Antibody mutations against a stage 0 sporulation protein A homolog

A helical phenylalanine marks this site on the stage 0 sporulation protein A homolog from Eubacteriales, alongside small aliphatic side chains and an aspartate-rich stretch running from a loop into another helix. The binder is an antibody Fv. All structures and outcomes here come from computation, and no affinity is measured.

Target sequence: MKRILIVDDSPDFLDALSYILKKHYEVTTAGGVAEAKAGLLTSAFDVICSDYYMADGTGLDLLEFCKQEKISVSFILMSATWEQHIVIEAKLYGAVFVEKTDSDLLSVIRENAD

Starting design: VH: QVQLVQSGAEVKKPGASVKVSCKASGYHFIMDNFHWVRQAPGQGLEWMGYIKALDGKAEYNQKFKDRVTMTRDTSTSTVYMELSSLRSEDTAVYYCARENVLEPEEYYWGQGTLVTVSS VL: DVVMTQSPLSLPVTLGQPASISCRSSQSLVKRYGKNYLHWFQQRPGQSPRRLIYKASNRDSGVPDRFSGSGSGTDFTLKISRVEAEDVGVYYCSQSLKKPETFGGGTKVEIK

Predicted structure:
């Protein structure tokens, strides 16, 4: 069973997405950048789905952390809205971008977890 | 099971405004997108726009951009559509529709709200 | 705006027989992973619309399996394998790829 880390500082979003994904995946949640980094150092994941803007940093901080620590993982950057700089940053680091309420959200996650 | 309940019918004069509410039931309101679609008597469906419950941002059909405003209240799981500067051709049934992002096979419509614009 | 053209505009059908409705878009509706952002709605007399099919070929919850959707790009079809009396109403296709989202003009299905 593939392992997914969901990172977002919204408890409601974490609960909603986790509830659906747990039907097919092992899901771990983190409420921010610091918690996510700690989890990445103690466990392995196949996919990370991270919000971009969080109270203690950005999804880019996590993506850079994964590169610096040589953590091999499929990385999905999420944002409530489309922003060109986020899309460019995602492409530069080989991550996938998706809007959090895009009708493709689950499809993007599943295609990157297979 | 009823998923969306809209406010009641309204009669308005030209130049007035109307605000229609749409209360959602069930969970995960913040994940969903809410569309407003109208249907004039004997006519087809016309998309007016949608609002993301997550951040309250809306996109409008350009036809209505200067006259339509969509808002949401997460504490009551309710979305609103306000149409201003009403004309007789705005007489229609106004529907809200809920697009469920996490359960794509679940898409629901409200019962509709008749707005009649007459002098 | 993406123009959605339905045919026929009126479709008299015989109970128990198949029926087919065509929808053509002025632009391709394909997006990532080959998905087509084309949907089908049914509106029975006096009722709110109901979605039947999303992304060209997926049935919504509770939609009978006699309804099926097919097609890709710009050409799409809704099929009813065996028409029942409750299938009377107006059917609309729509696209959600480009804003504004647009509907076809509708196809009125009635029993002859």
């Amino acid at each position: 069973m593939k392992r997914i880390l969901i990172v977002d500082d919204s408890p409601d979003f974490l609960d909603a997405l986790s509830y659906i994904l747990k039907k097919h995946y092992e899901v771990t949640t983190a409420g921010g950048v610091a918690e996510a980094k700690a989890g990445l150092l103690t466990s392995a994941f196949d996919v990370i789905c991270s919000d971009y803007y969080m109270a203690d940093g950005t999804g880019l901080d996590l993506l850079e952390f994964c590169k610096q620590e040589k953590i091999s993982v499929s990385f999905i950057l999420m944002s409530a809205t489309w922003e060109q700089h986020i899309v460019i940053e995602a492409k530069l680091y080989g991550a996938v971008f998706v809007e959090k309420t895009d009708s493709d959200l689950l499809s993007v996650i599943r295609e990157n977890a297979d | 099971q009823v998923q969306l309940v809209q406010s009641g019918a309204e009669v308005k004069k030209p130049g007035a405004s109307v605000k229609v509410s749409c209360k959602a039931s069930g969970y995960h309101f913040i994940m969903d997108n809410f569309h407003w679609v109208r249907q004039a008597p004997g006519q087809g469906l016309e998309w007016m726009g949608y609002i993301k419950a997550l951040d309250g941002k809306a996109e409008y059909n350009q036809k209505f951009k200067d006259r339509v405003t969509m808002t949401r209240d997460t504490s009551t799981s309710t979305v609103y559509m306000e149409l201003s500067s009403l004309r007789s051709e705005d007489t229609a049934v106004y529907y809200c529709a809920r697009e469920n992002v996490l359960e794509p096979e679940e898409y629901y419509w409200g019962q509709g709200t008749l707005v009649t614009v007459s002098s | 705006d993406v123009v959605m053209t339905q045919s026929p505009l009126s479709l008299p059908v015989t109970l128990g027989q198949p029926a087919s409705i065509s929808c053509r878009s002025s632009q391709s509706l394909v997006k990532r992973y080959g998905k087509n952002y084309l949907h089908w709605f049914q509106q029975r007399p006096g009722q709110s619309p109901r979605r039947l099919i999303y992304k060209a070929s997926n049935r919504d919850s509770g939609v009978p399996d006699r309804f099926s959707g097919s097609g890709s790009g710009t050409d799409f079809t809704l099929k009813i394998s065996r028409v029942e009396a409750e299938d009377v109403g107006v059917y609309y296709c729509s696209q959600s790829l480009k804003k504004p989202e647009t509907f076809g003009g509708g196809t009125k299905v009635e029993i002859k």

Numbering is sequential along each chain. Antibody residues carry VH or VL, and unmarked residues belong to the target. Each trial mutates the incumbent, the best design so far, and is compared with it.

Trial 1. Problem: Is VH F34->L + VH E103->L predicted to help or hurt? Solution: Neither, so the starting design remains the incumbent. VH position 34, in CDR-H1, has no lasting target contact with either side chain. In CDR-H3, leucine only grazes I20, as glutamate did, so the added hydrophobicity apparently finds little to bury.

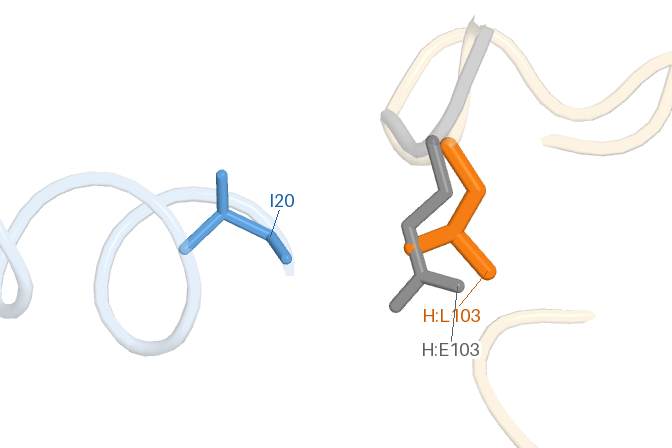
VH E103->L beside I20, with the old side chain gray, the new one orange and target residues blue. Throughout, dashed lines are the polar contacts of just the one model drawn; the description keeps to bonds found in a majority of the models.

Trial 2. Problem: Should VH N33->L + VH L102->F be considered a gain-of-binding variant? Solution: No, it is predicted to lose a great deal of binding. In CDR-H1, leucine rests against T101 but cannot make asparagine's hydrogen bonds to its backbone and side chain. In CDR-H3, phenylalanine adds L17 to leucine's contacts with A16, I20 and L106. VH H28 leaves A16 and VH K52 loses its E99 salt bridge. Lost hydrogen bonds or extra bulk could be responsible.

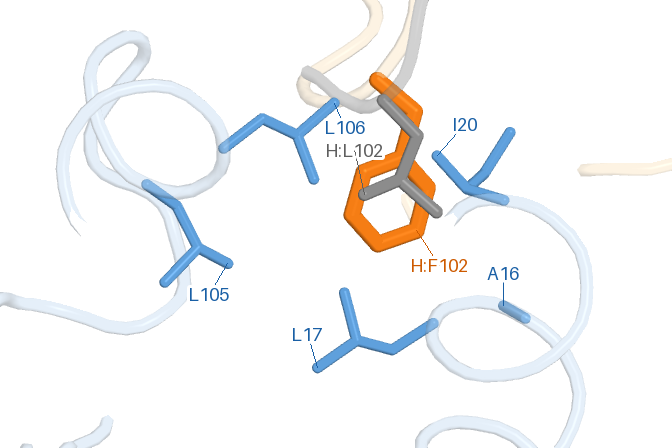
VH L102->F with A16, L17, I20, L105 and L106.

Trial 3. Problem: Does VH L54->Y + VH V101->T leave affinity intact? Solution: No, predicted affinity drops. In CDR-H2, tyrosine keeps leucine's packing on A80, K100 and T101, adding F13 and a hydrogen bond to K100. In CDR-H3, threonine holds T101 but loses valine's contact with L105, and VH N33 loses one hydrogen bond. Trading a methyl for a hydroxyl may weaken nonpolar packing.

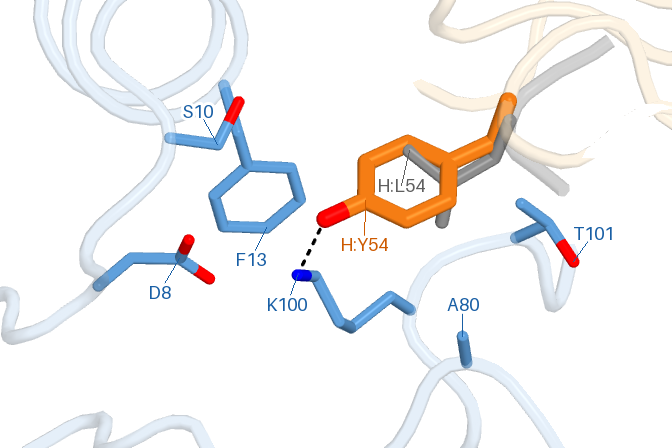
VH L54->Y with S10, F13, A80, K100 and T101.

Trial 4. Problem: Is binding diminished in the VH K52->F + VL Y37->E variant? Solution: No, predicted binding is enhanced, and both mutations enter the incumbent. In CDR-H2, lysine's E99 salt bridge and A80 backbone hydrogen bond give way to a ring packed on K100 and T101. In CDR-L1, glutamate replaces a hydrogen bond to D104 with a nearby like charge, normally a liability. However, VL K35 gains a salt bridge to D104 and VL K55 one to D102. These bridges and the new packing may outweigh the losses.

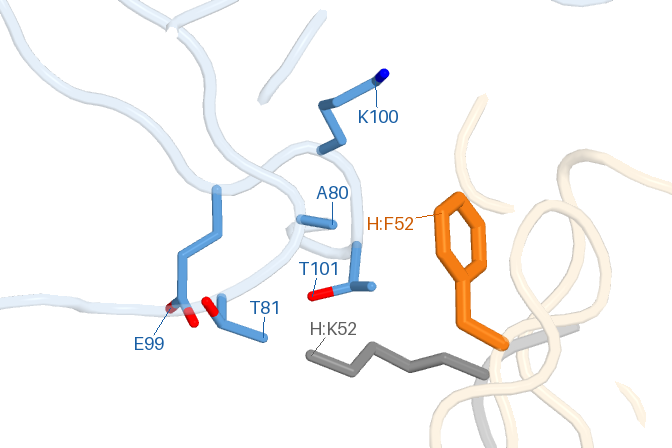
VH K52->F with A80, T81, E99, K100 and T101.

Trial 5. Problem: Rate VH L54->R + VL Y33->N as positive, negative or null for affinity. Solution: Strongly negative, by prediction. In the incumbent, VH L54 now lies against F13, and VL Y33 in CDR-L1 covers V108 and E111. The variant yields no reliable bound structure, so its contacts are unknown. Both mutations put polar groups where hydrophobic packing stood, a plausible cause.

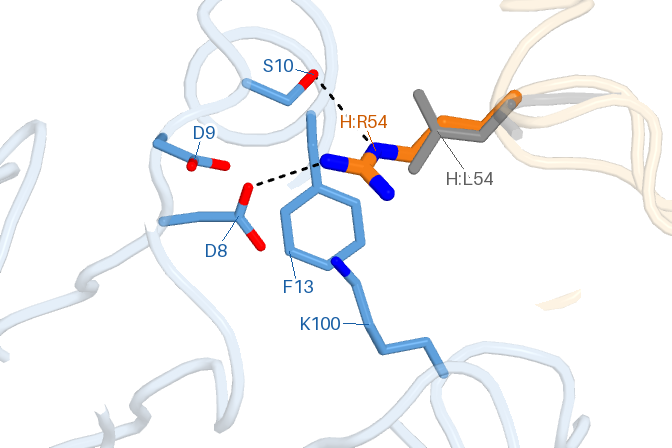
VH L54->R with D8, D9, S10, F13 and K100.

Trial 6. Problem: How does VH L102->Y + VL K35->R change binding? Solution: It sharply erodes predicted binding. VH L102 had nestled among A16, L17, I20 and L106, while VL K35 in CDR-L1 bonded to D104 and S107. The variant's docking is too uncertain to read. Arginine keeps the charge, so suspicion leans toward the bulky, hydroxyl-bearing tyrosine in a greasy patch.

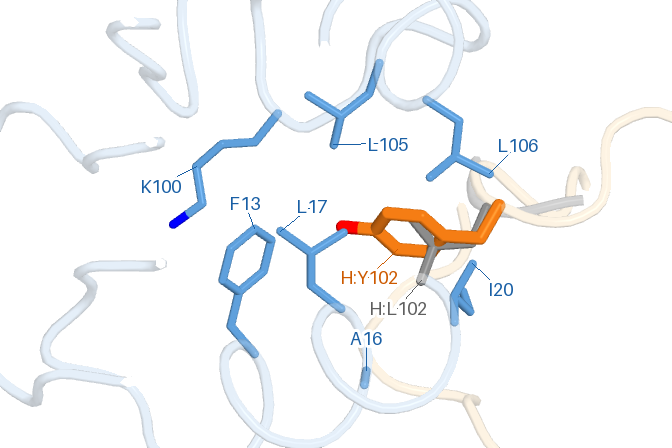
VH L102->Y with F13, A16, L17, I20 and L106.

Trial 7. Problem: Does VH F34->M + VH K57->H help or hurt? Solution: It is predicted to help, and both mutations are carried forward. Methionine, like phenylalanine, makes no steady target contact. In CDR-H2, histidine settles against T81, which lysine only brushed, although VL K55 loses its D102 bridge. A compact ring may pack better than a flexible lysine, but an indirect effect of methionine is also possible.

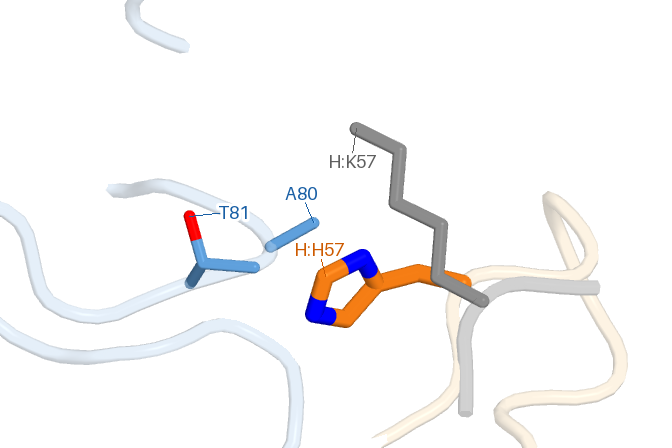
VH K57->H with A80 and T81.

Trial 8. Problem: Should VH N33->Q + VL K31->R count as a gain-of-binding variant? Solution: No, it loses predicted binding. Glutamine preserves asparagine's packing and backbone hydrogen bond at T101. In CDR-L1, arginine extends lysine's D102 salt bridge to D104 as well. Neighboring VL R32 shifts onto D104, giving up V98 and the F97 backbone. These contacts do not clearly explain the decline.

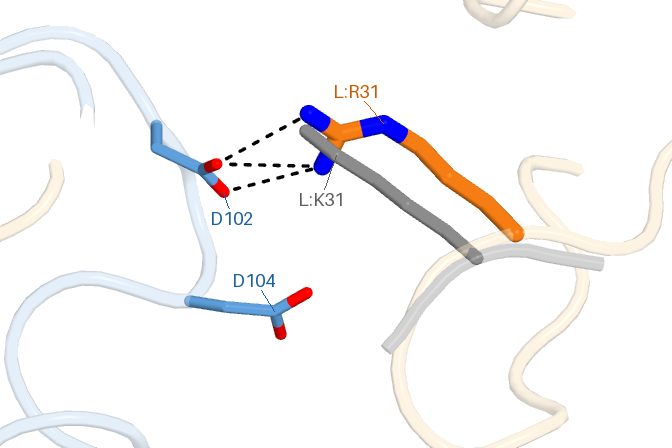
VL K31->R with D102 and D104.

Trial 9. Problem: Does VH E59->S + VH L102->M leave affinity intact? Solution: No, the modelled affinity falls. Neither side chain at VH position 59, in CDR-H2, steadily engages the target. Methionine retains L17 and L106 but lets go of A16 and I20, suggesting that branched leucine fits this patch better.

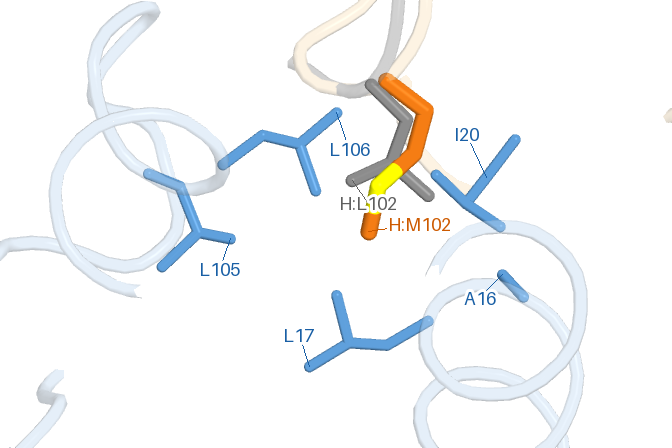
VH L102->M with A16, L17, I20, L105 and L106.

Trial 10. Problem: Is binding diminished in the VH L54->F + VL Y33->H variant? Solution: Yes, it is predicted to be diminished. Phenylalanine spreads from F13 onto S10 and D12. Histidine loses tyrosine's hold on S107, V108 and E111, and VL K35 loses its D104 bridge. The smaller, more polar ring may be unable to cover that helix.

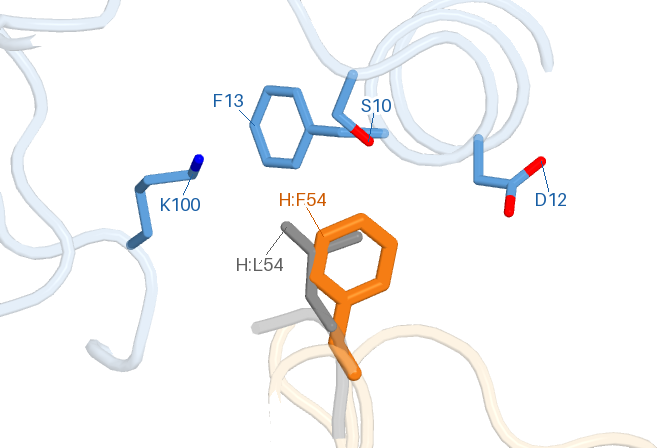
VH L54->F with S10, D12, F13 and K100.

Trial 11. Problem: Rate VH P104->L + VL Y33->F as positive, negative or null for affinity. Solution: Positive, by prediction, and both mutations join the incumbent. In CDR-H3, leucine packs against S103, which proline scarcely reached. Phenylalanine keeps tyrosine's contacts with S107, V108 and E111, so the hydroxyl seems dispensable. Added nonpolar contact may explain the gain, which comes despite VL K35 losing its D104 bridge.

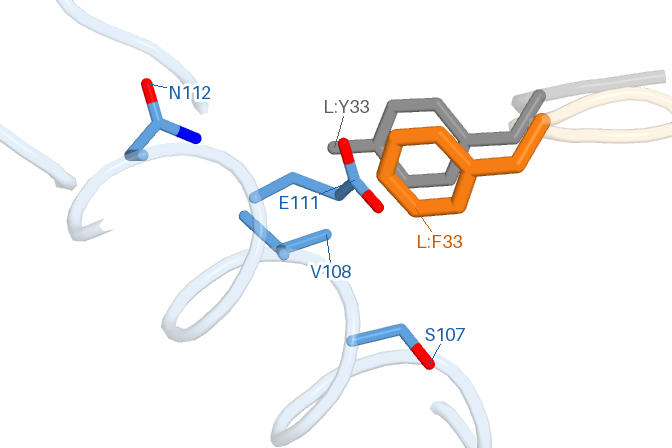
VL Y33->F with S107, V108, E111 and N112.

Trial 12. Problem: How does VH V101->T + VL K31->W change binding? Solution: It erodes predicted binding. Threonine picks up D102 and S103 but, as in trial 3, abandons L105. Uncharged tryptophan forfeits lysine's D102 salt bridge and only skims the aspartates, while VL R32 loses its bridge to D104. Poorer packing and poorer charge pairing may both contribute.

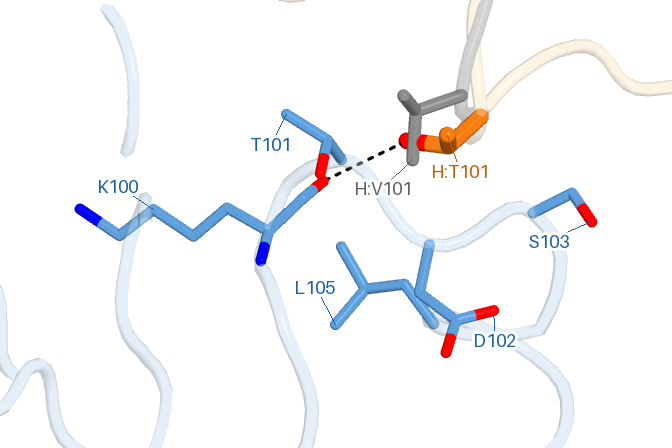
VH V101->T with T101, D102, S103 and L105.

Trial 13. Problem: Does VH L104->M + VL F33->L help or hurt? Solution: It is predicted to hurt badly. Methionine still lies against S103. The VL leucine keeps S107 and E111 but misses V108, and VL R32 loses its D104 bridge. Together with the asparagine and histidine variants, this suggests that VL position 33 prefers a six-membered aromatic ring.

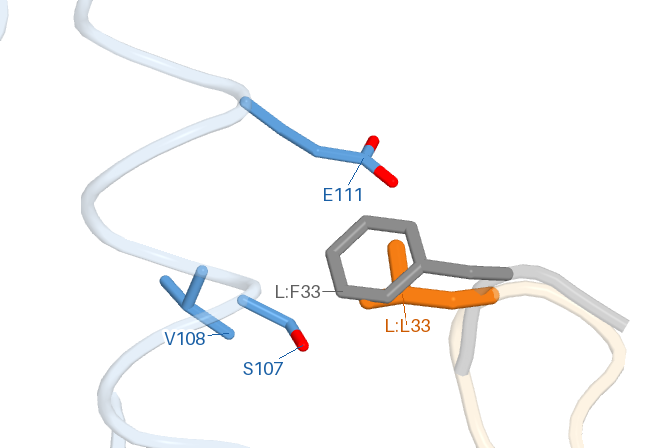
VL F33->L with S107, V108 and E111.

Trial 14. Problem: Should VH L54->F + VH L102->F be considered a gain-of-binding variant? Solution: No, the predicted loss is large. VH F54 touches S10 instead of F13. VH F102 keeps all of leucine's partners and adds L105, yet broader contact need not mean better fit. Either ring may be too bulky for its place.

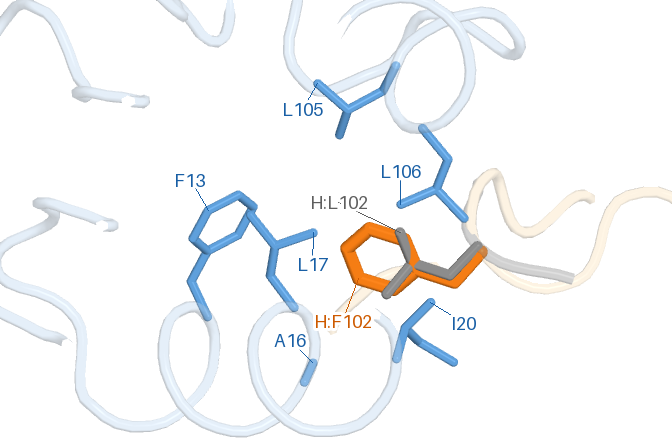
VH L102->F with A16, L17, I20, L105 and L106.

The best design comes from trial 11. It carries VH F34->M + VH K52->F + VH K57->H + VH P104->L + VL Y33->F + VL Y37->E, and its confidently modelled interface is predicted to be far better than the starting one.

Final design: VH: QVQLVQSGAEVKKPGASVKVSCKASGYHFIMDNMHWVRQAPGQGLEWMGYIFALDGHAEYNQKFKDRVTMTRDTSTSTVYMELSSLRSEDTAVYYCARENVLELEEYYWGQGTLVTVSS VL: DVVMTQSPLSLPVTLGQPASISCRSSQSLVKRFGKNELHWFQQRPGQSPRRLIYKASNRDSGVPDRFSGSGSGTDFTLKISRVEAEDVGVYYCSQSLKKPETFGGGTKVEIK

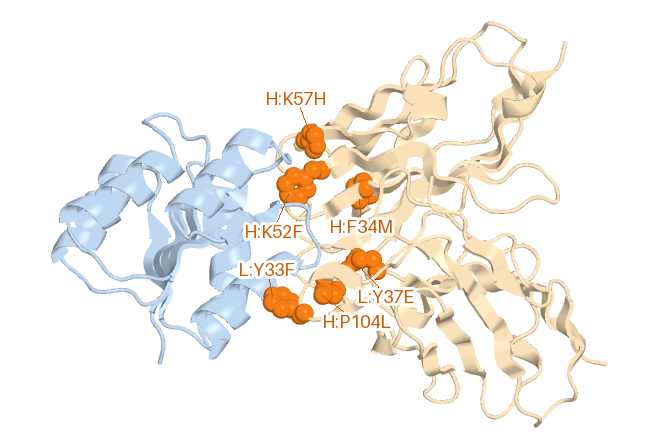
The final complex, with the target pale blue, the binder pale orange and side chains that differ from the start as orange spheres.

What does this target want? Since every trial pairs two mutations, single-position preferences are inferences. The predictions favor medium aliphatic side chains on its hydrophobic surfaces: VH L102 on A16, L17, I20 and L106, VH V101 on L105, and VH M31 and VH L54 on F13. They favor rings at VH F52 against K100 and T101, VH H57 against T81 and VL F33 across V108, with VH L104 on S103. VH N33 supplies a hydrogen bond to the T101 backbone, while positive VL K31, VL R32 and VL K55 pair with D102 and D104.

The predictions disfavor aromatics or methionine at VH 102, aromatics or arginine at VH 54, threonine at VH 101, replacing VH N33 or VL K31, and smaller side chains at VL 33. Extra contacts alone are a poor guide, since several variants gain them and still fare worse.